Fitting a minibinder to the Y3-like protein of Mycena

A surface that mixes greasy side chains with charges and exposed backbone poses a double problem. A binder must cover the nonpolar parts while finding partners for the polar groups it takes away from water. One such surface, formed by strands and neighbouring loops, lies on the glycan binding protein Y3-like domain-containing protein from Mycena. All structures and binding effects described here were computed, and none was measured.

Target sequence: MVYKVNNPYLSDRFCALTNSFCQSFALNLAALALLITPSLGQLDTVCNPGGTMGSCADFITTFCTSIASEVIAPGDSAQRCFTASTATLKCDFTALNTHNVSNSISVTNCENALTSVNATCPLGGWGQVSGAPFRFFGDPNTGPCGGSCGN

Starting binder, 67 residues: QYLNYDGKMFPLRVKDKNGKYRTVIVKIDKEKKIVTVESSGFDSSIEEIVKQIAKEFDLEEVIIKPL

Predicted structure:
């Protein structure tokens, strides 16, 4: 799907009519990461290619438990931010419902996915248990939380 | 404001014109001045989101694709 915005610099441009310009190889990389036994379930992990380096491991359980009772509508998310003790790093977490039915997260899947992101993605990224409805984002950023916009 | 957007895949929670929340995944390439917006669906509410993103980031091209 291609969309042009009504901007003078963009009005003369036409994005590709095909999906060829949307060639992201992220799906193939996630499939390769699942070559080992899936006894804990298959877990797709995709790393940010850029961003802020940091570890958000200390907040994973707190995030997953804090949203466990939320019912999240299709295509919507629950988001939380945590400020590291130094206040120079914050951790932005999101649980995105990728399915077309309202649902709540699995705390186990949330923790497994975000632990994998933290272990393999120094700039953050997302993880999702294969076939499960939620994609979990863990994203270290320059902090603290709530710096300027309406927290 | 988003402090380091280049190379990130970040989920942005937005409210459509009917008051319903949805989350889109935004990827920014500052060098090419392109933003890619991945959404689970396309409707007129995406147009407003895309216009705001392009204005906020001073970008030349916006690509919308399925999630």
């Amino acid at each position: 799907m291609v969309y042009k915005v009504n901007n003078p610099y963009l009005s003369d441009r036409f994005c590709a009519l095909t999906n060829s310009f949307c060639q992201s190889f992220a799906l193939n990389l996630a499939a390769l990461a699942l070559l080992i036994t899936p006894s804990l379930g298959q877990l797709d992990t995709v790393c940010n290619p850029g961003g802020t380096m940091g570890s958000c491991a200390d907040f994973i359980t707190t995030f997953c438990t804090s949203i466990a009772s939320e019912v999240i509508a299709p295509g919507d998310s629950a988001q939380r931010c945590f400020t590291a003790s130094t206040a120079t790093l914050k951790c932005d977490f999101t649980a995105l419902n990728t399915h077309n039915v309202s649902n709540s997260i699995s705390v186990t899947n949330c923790e497994n996915a975000l632990t994998s992101v933290n272990a393999t993605c120094p700039l953050g990224g997302w993880g999702q248990v294969s076939g499960a409805p939620f994609r979990f984002f863990g994203d270290p950023n320059t902090g603290p939380c709530g710096g300027s916009c309406g927290n | 404001q988003y402090l380091n957007y280049d190379g990130k895949m970040f989920p942005l929670r937005v409210k459509d014109k009917n008051g319903k929340y949805r989350t889109v995944i935004v990827k920014i390439d500052k060098e090419k001045k392109i933003v890619t917006v991945e959404s689970s669906g396309f409707d007129s509410s995406i147009e407003e989101i895309v216009k705001q993103i392009a204005k906020e980031f001073d970008l030349e091209e916006v690509i919308i694709k399925p999630l």

In the starting model, the binder's G7, K8 and M9 formed a loop that met the target around N48, G50 and N141. The binder's P11 and I25, on its first and second strands, rested against the target's F137, while its R13 and T23 engaged the target's D76 and S77. Each round altered the best design so far, and changes were kept only when they improved on it.

The first round tried R13I, which was predicted to make a much poorer binder than the starting design. The arginine, on the binder's first strand, had formed a salt bridge with the target's D76. Isoleucine has no charge to offer a carboxylate, and the variant could not be placed reliably on the target, suggesting that the pairing helped anchor the complex.

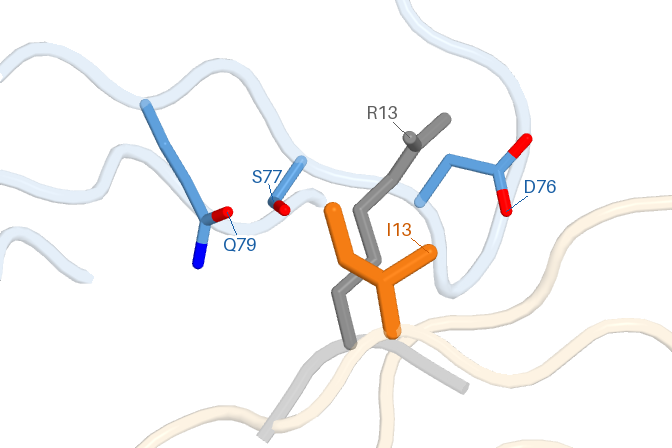
R13I beside the target's D76, S77 and Q79, with the old side chain in gray, the new one in orange and target residues in blue. The close-ups each come from a single predicted structure, whose polar contacts are dashed; only those that persist from model to model count as bonds in the text.

In round 2, I25T/L67D sharply lowered predicted affinity. The binder's I25 had lain against the target's L96 and F137, and its terminal L67 against T98. Both replacements put polar groups where hydrocarbon had been, and no dependable binding mode emerged. Either change could have been responsible.

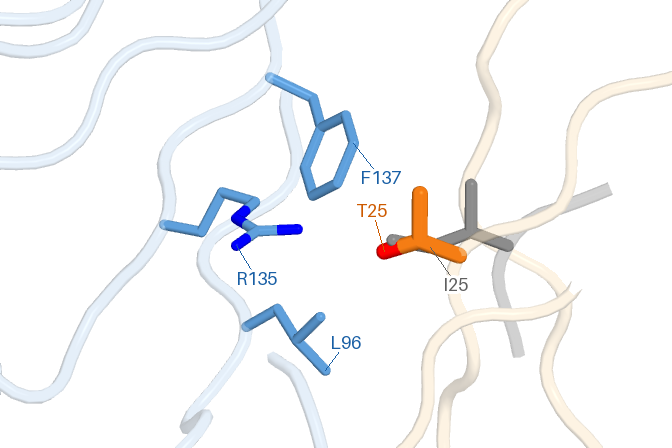
I25T with the target's L96, R135 and F137.

Carrying R13A/Y21F/I64V, the modelled complex of round 3 appeared far less stable, and its arrangement was uncertain. The binder's Y21 had only grazed the target's D76, and its I64 had made no lasting contact. Removal of the charge that paired with D76 was the likeliest cause, given round 1, although the other changes may have contributed.

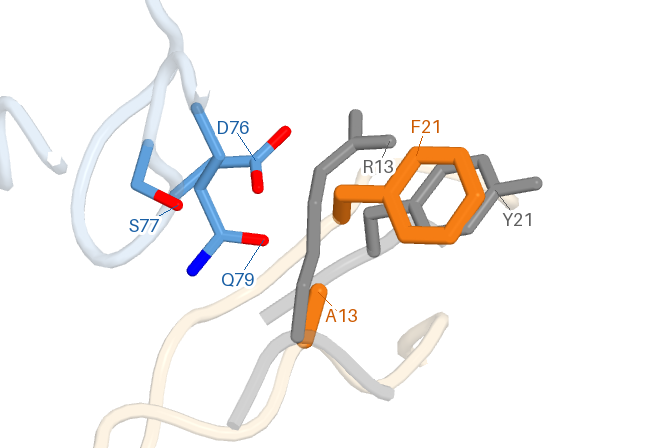
Y21F and R13A near the target's D76, S77 and Q79, with the variant overlaid on the earlier pose.

Predicted affinity went down with M9T in round 4. The binder's methionine had nestled against the target's V46, N48 and W126 and formed a backbone hydrogen bond with N48. Threonine is shorter and more polar, so it probably could not cover the same surface. The model settled on no clear pose.

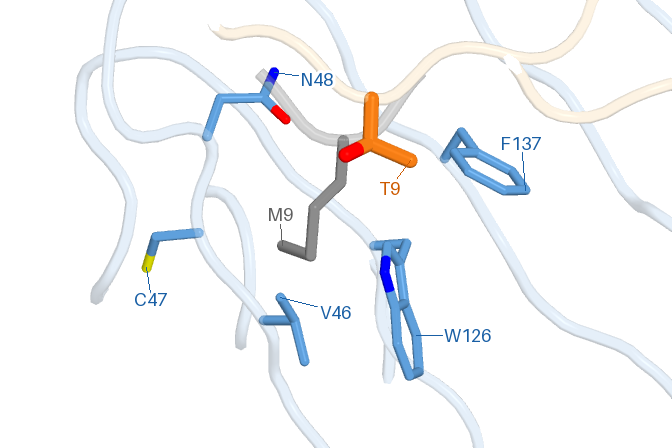
M9T with the target's V46, N48 and W126.

Round 5 introduced Y21L, which made a better binder by prediction and was kept. Like the tyrosine, the leucine on the second strand only brushed the target's D76. The binder shifted, however, so that its R13 lay against the target's Q79 and its T23 gained a hydrogen bond to D76. The smaller side chain may have helped by letting its neighbours settle.

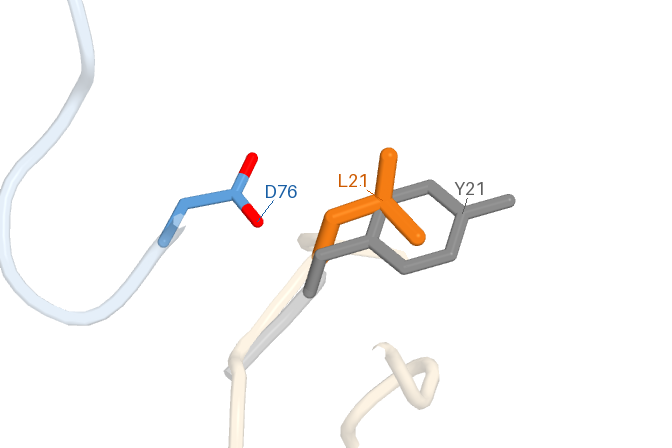
Y21L beside the target's D76.

Against this new baseline, G7D lowered predicted affinity in round 6. The binder's glycine had skimmed the target's P49 and G50, whereas the aspartate made a backbone hydrogen bond with G50 in an altered pose. That gain did not explain the result. The loop may have preferred glycine's flexibility or its lack of charge.

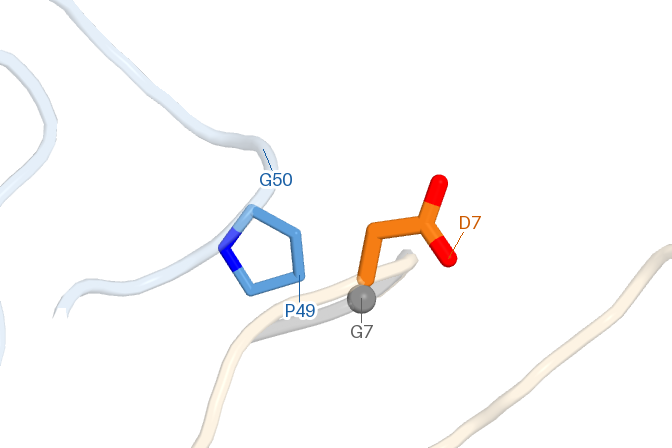
G7D near the target's P49 and G50, with the old binder overlaid on the new pose.

With A54S in round 7, the modelled complex appeared much less stable. Neither residue at this helix position held a contact with the target, yet the binder moved. Its K8 gained contacts with the target's D139 and the backbone of P140, while its M9 stopped packing against N48 and its P11 lost a backbone hydrogen bond to Q79. The effect was presumably indirect.

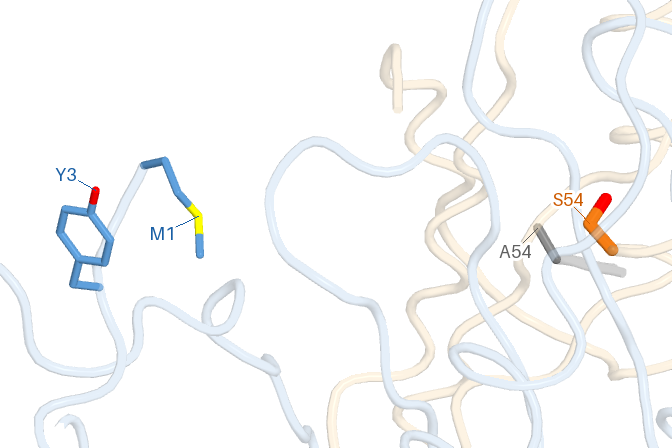
A54S with the target's M1 and Y3.

Predicted affinity fell steeply for R13T/R22K/V62I in round 8, and no trustworthy pose was found. The binder's R22 had only skirted the target's G75 and D76, and its V62 had no regular partner. Its R13 had paired with D76 and leaned on Q79, a role that short, neutral threonine seemed unable to fill. That made position 13 the leading suspect.

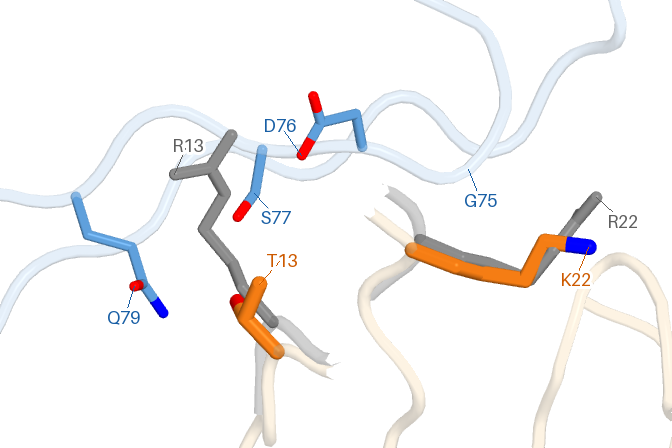
R13T and R22K with the target's G75, D76, S77 and Q79.

Round 9 tried A54L, predicted to give a far poorer binder than the best design so far. Leucine, too, made no lasting target contact, and the shifted pose added a hydrogen bond from the binder's R13 to the backbone of the target's S77. The contacts did not account for the loss. Since both a polar and a bulky replacement had fared badly, alanine may have suited the binder's own helix packing.

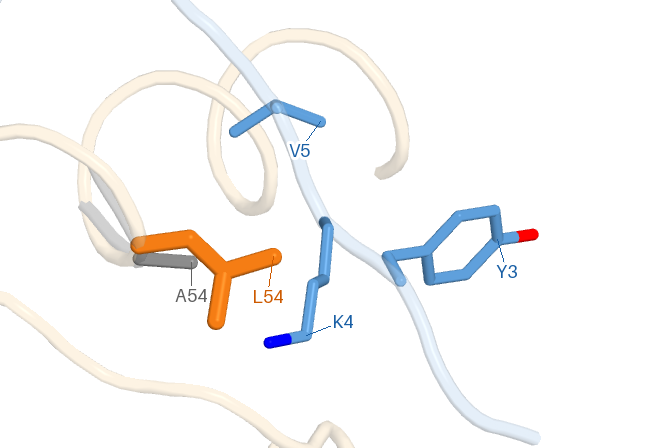
A54L with the target's Y3, K4 and V5, the old binder overlaid on the new pose.

In round 10, L59V raised predicted affinity and was carried forward. The leucine, in a binder loop, had no steady partner, while the valine lightly touched the target's V5. As the pose adjusted, the binder's E61 came to rest against the target's K4. Closer seating at this edge was a plausible source of the gain.

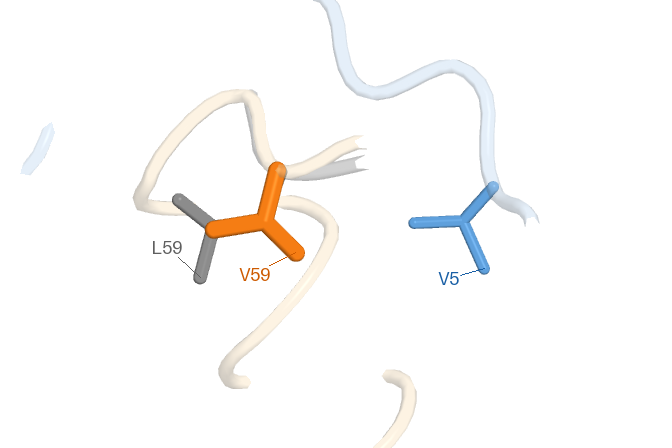
L59V near the target's V5, with the old binder overlaid on the new pose.

Carrying K27F/S39D, the modelled complex of round 11 appeared more stable, and both changes were retained. Neither original residue had engaged the target, nor did D39, but F27 on the second strand lay against the target's P49. Aromatic rings often pack well against proline. The binder also shifted, bringing its F42 onto the target's P74, G75 and T98 while giving up its N4 contact with G51, its P11 hydrogen bond to Q79 and its E61 contact with K4. Neither change could be credited alone.

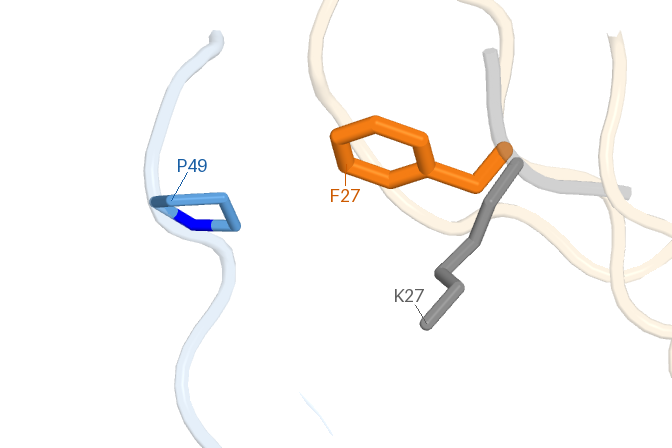
K27F beside the target's P49.

Predicted affinity dropped greatly with P11A/F42E in round 12. The binder's P11 had rested on the target's T94 and F137, and its F42 had spread across the loop residues P74, G75, T98, H99 and N100. Alanine offers less surface than proline, and glutamate replaces a flat ring with a charge that is costly to bury. Either could explain why no convincing pose remained.

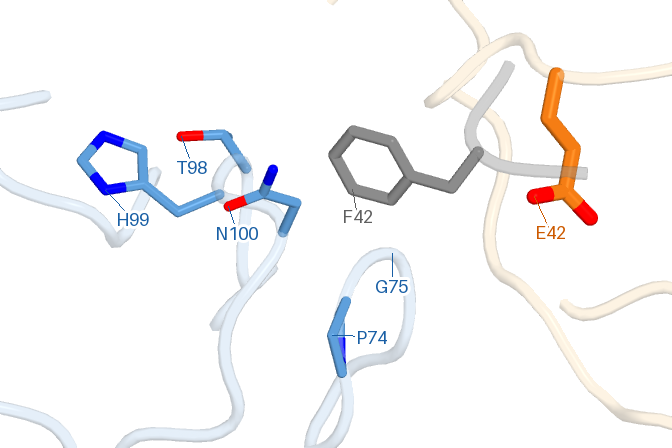
F42E with the target's P74, G75, T98, H99 and N100.

M9H/L67I, in round 13, was predicted to make a much poorer binder. Histidine kept the backbone hydrogen bond to the target's N48 but lost methionine's packing against V46, N48 and W126. At the binder's end, isoleucine still met the target's T98 but no longer L96. Both changes gave up packing, and their shares of the loss could not be separated.

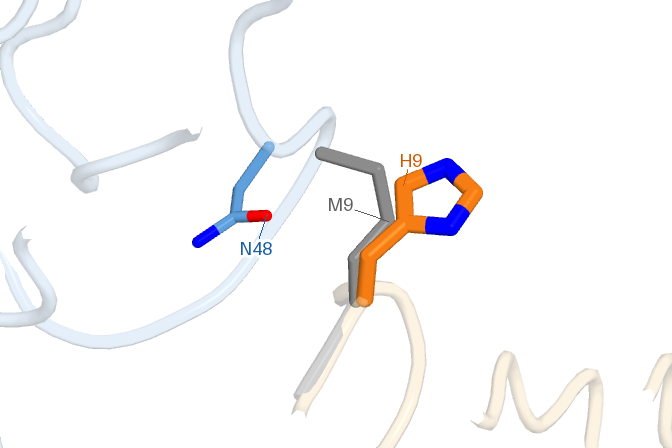
M9H beside the target's N48, with the old binder overlaid on the new pose.

In round 14, K8R/I25K severely lowered predicted affinity and left the binder's placement unresolved. Its K8 had lain along the target's N48, paired with D139 and hydrogen-bonded to N141. Arginine preserved that charge, though in a different shape. The harsher change was probably I25K, which brought a charge to the target's nonpolar L96 and F137, but it was not tested alone.

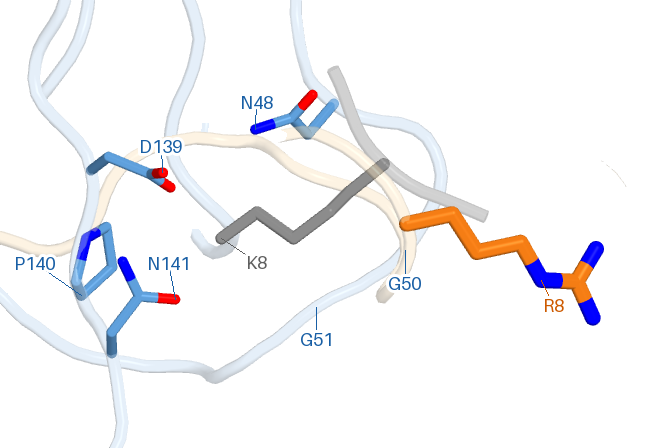
K8R near the target's N48, D139 and N141, with the variant overlaid on the earlier pose.

With L21Y/F42M, the modelled complex of round 15 appeared far less stable. The restored tyrosine still only grazed the target's D76, while methionine held none of the loop contacts of F42. As the binder moved, it lost the T23 hydrogen bond to the target's D76, the E38 salt bridge to R135 and the L67 contact with L96. Undoing round 5 and removing the ring may both have mattered.

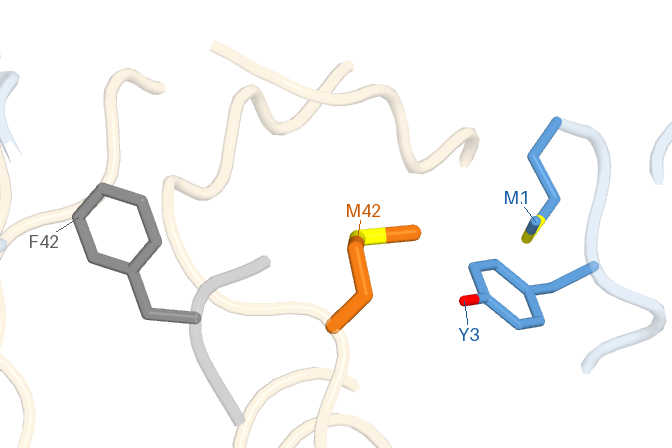
F42M with the target's M1 and Y3, the old binder overlaid on the new pose.

Predicted affinity went down for M9I in round 16. In a shifted pose, isoleucine touched the target's P49 instead of V46, N48 and W126, and the backbone hydrogen bond to N48 disappeared. Hydrophobicity alone thus seemed insufficient. Taken with the threonine and histidine variants, this pointed to methionine's long, flexible, unbranched shape.

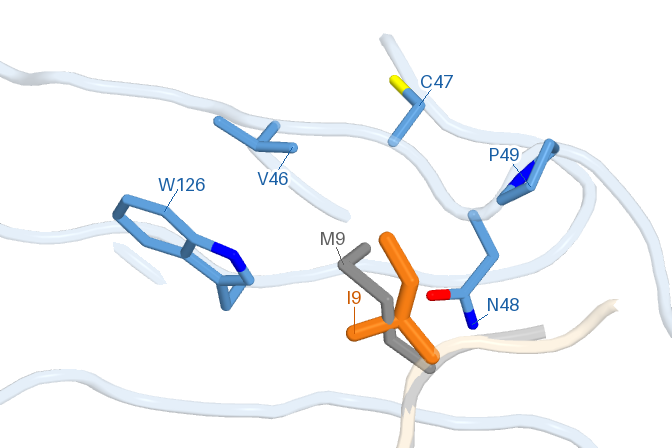
M9I with the target's V46, N48, P49 and W126.

Round 17 tried Y5I, which gave an equivalent binder by prediction and was not kept. Neither side chain at this loop position had a steady hold on the target. The pose shifted, adding packing between the binder's K8 and the target's D139 and restoring the P11 hydrogen bond to Q79, with no apparent net benefit.

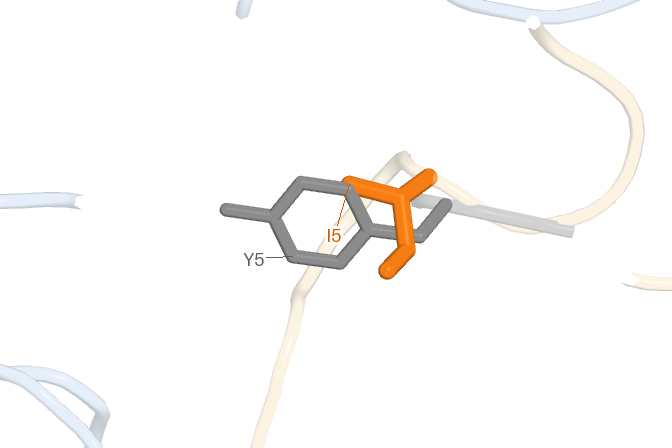
Y5I, with the old binder overlaid on the new pose and no target residue near enough to draw.

In round 18, R22Q lowered predicted affinity by a wide margin. The arginine on the second strand had lightly touched the target's G75 and D76, whereas glutamine brushed only G75. The binder moved, and its T23 lost the hydrogen bond to D76. A positive charge near that aspartate may have mattered more than so light a contact implied.

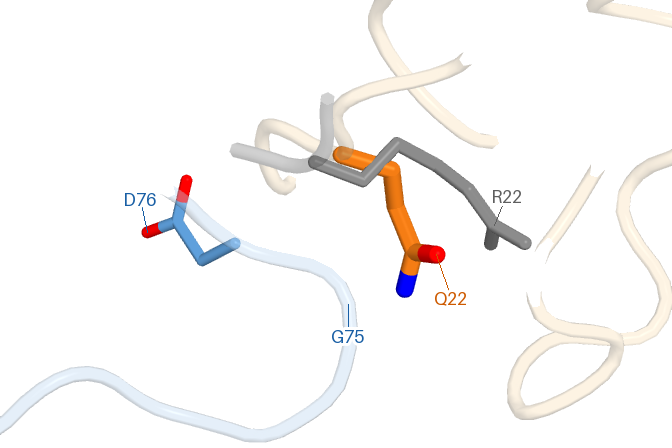
R22Q beside the target's G75 and D76.

Carrying F10A/R13K/R22K, the modelled complex of round 19 appeared more stable, and the changes were kept. Alanine gave up the slight touch of the binder's F10 on the target's D139, and K22 skirted G75 and D76 as arginine had. K13 preserved the salt bridge to D76 while adding packing on Q79 and hydrogen bonds to S77, including its backbone. In the adjusted pose, the binder's K8 packed against D139 and its V50 against the target's Y3. The gain belonged to the set, but it showed that lysine could serve at positions 13 and 22.

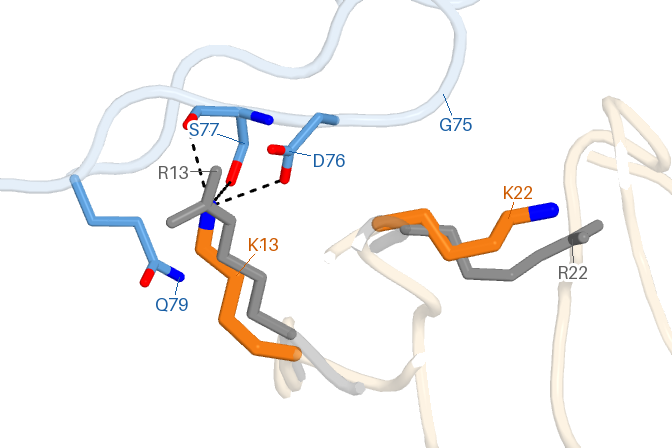
R13K and R22K with the target's G75, D76, S77 and Q79, the old binder overlaid on the new pose.

The best design overall carried F10A/R13K/Y21L/R22K/K27F/S39D/L59V. It was predicted to bind far better than the starting design, and its interface was modelled with confidence.

Final binder: QYLNYDGKMAPLKVKDKNGKLKTVIVFIDKEKKIVTVEDSGFDSSIEEIVKQIAKEFDVEEVIIKPL

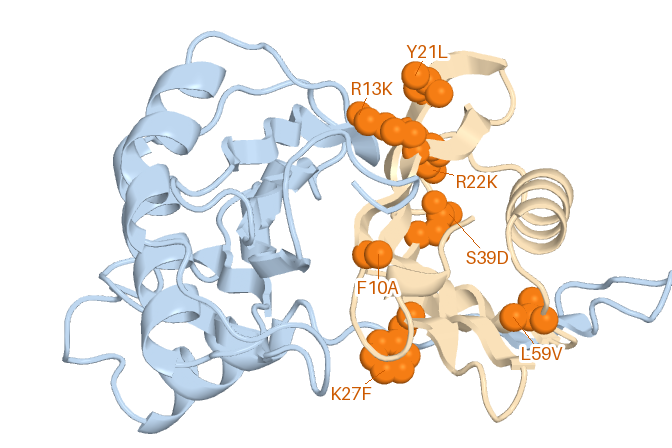
The whole final complex, with the target in pale blue, the binder in pale orange and the side chains that differ from the start as orange spheres.

For this target, the predictions favored positive charge around D76, supplied by arginine or lysine at binder positions 13 and 22, with the binder's T23 hydrogen-bonding alongside and leucine rather than tyrosine at 21. In the binder's loop, they favored glycine at 7 and methionine at 9, the latter reaching the target's V46 and W126. The binder's K8 and E38 complemented the target's D139 and R135, although neither was tested alone.

The favored designs also kept nonpolar side chains at binder positions 11, 25 and 67 against the target's T94, L96, T98 and F137, and aromatic rings at 27 and 42 against its P49 and its loops around P74 and H99. That evidence came from combined changes and was less certain. The predictions argued against neutral residues at 13 or 22, branched or polar ones at 9, and polar or charged ones on the nonpolar patches. Even at the margins, they preferred alanine to serine or leucine at 54, and valine to leucine at 59.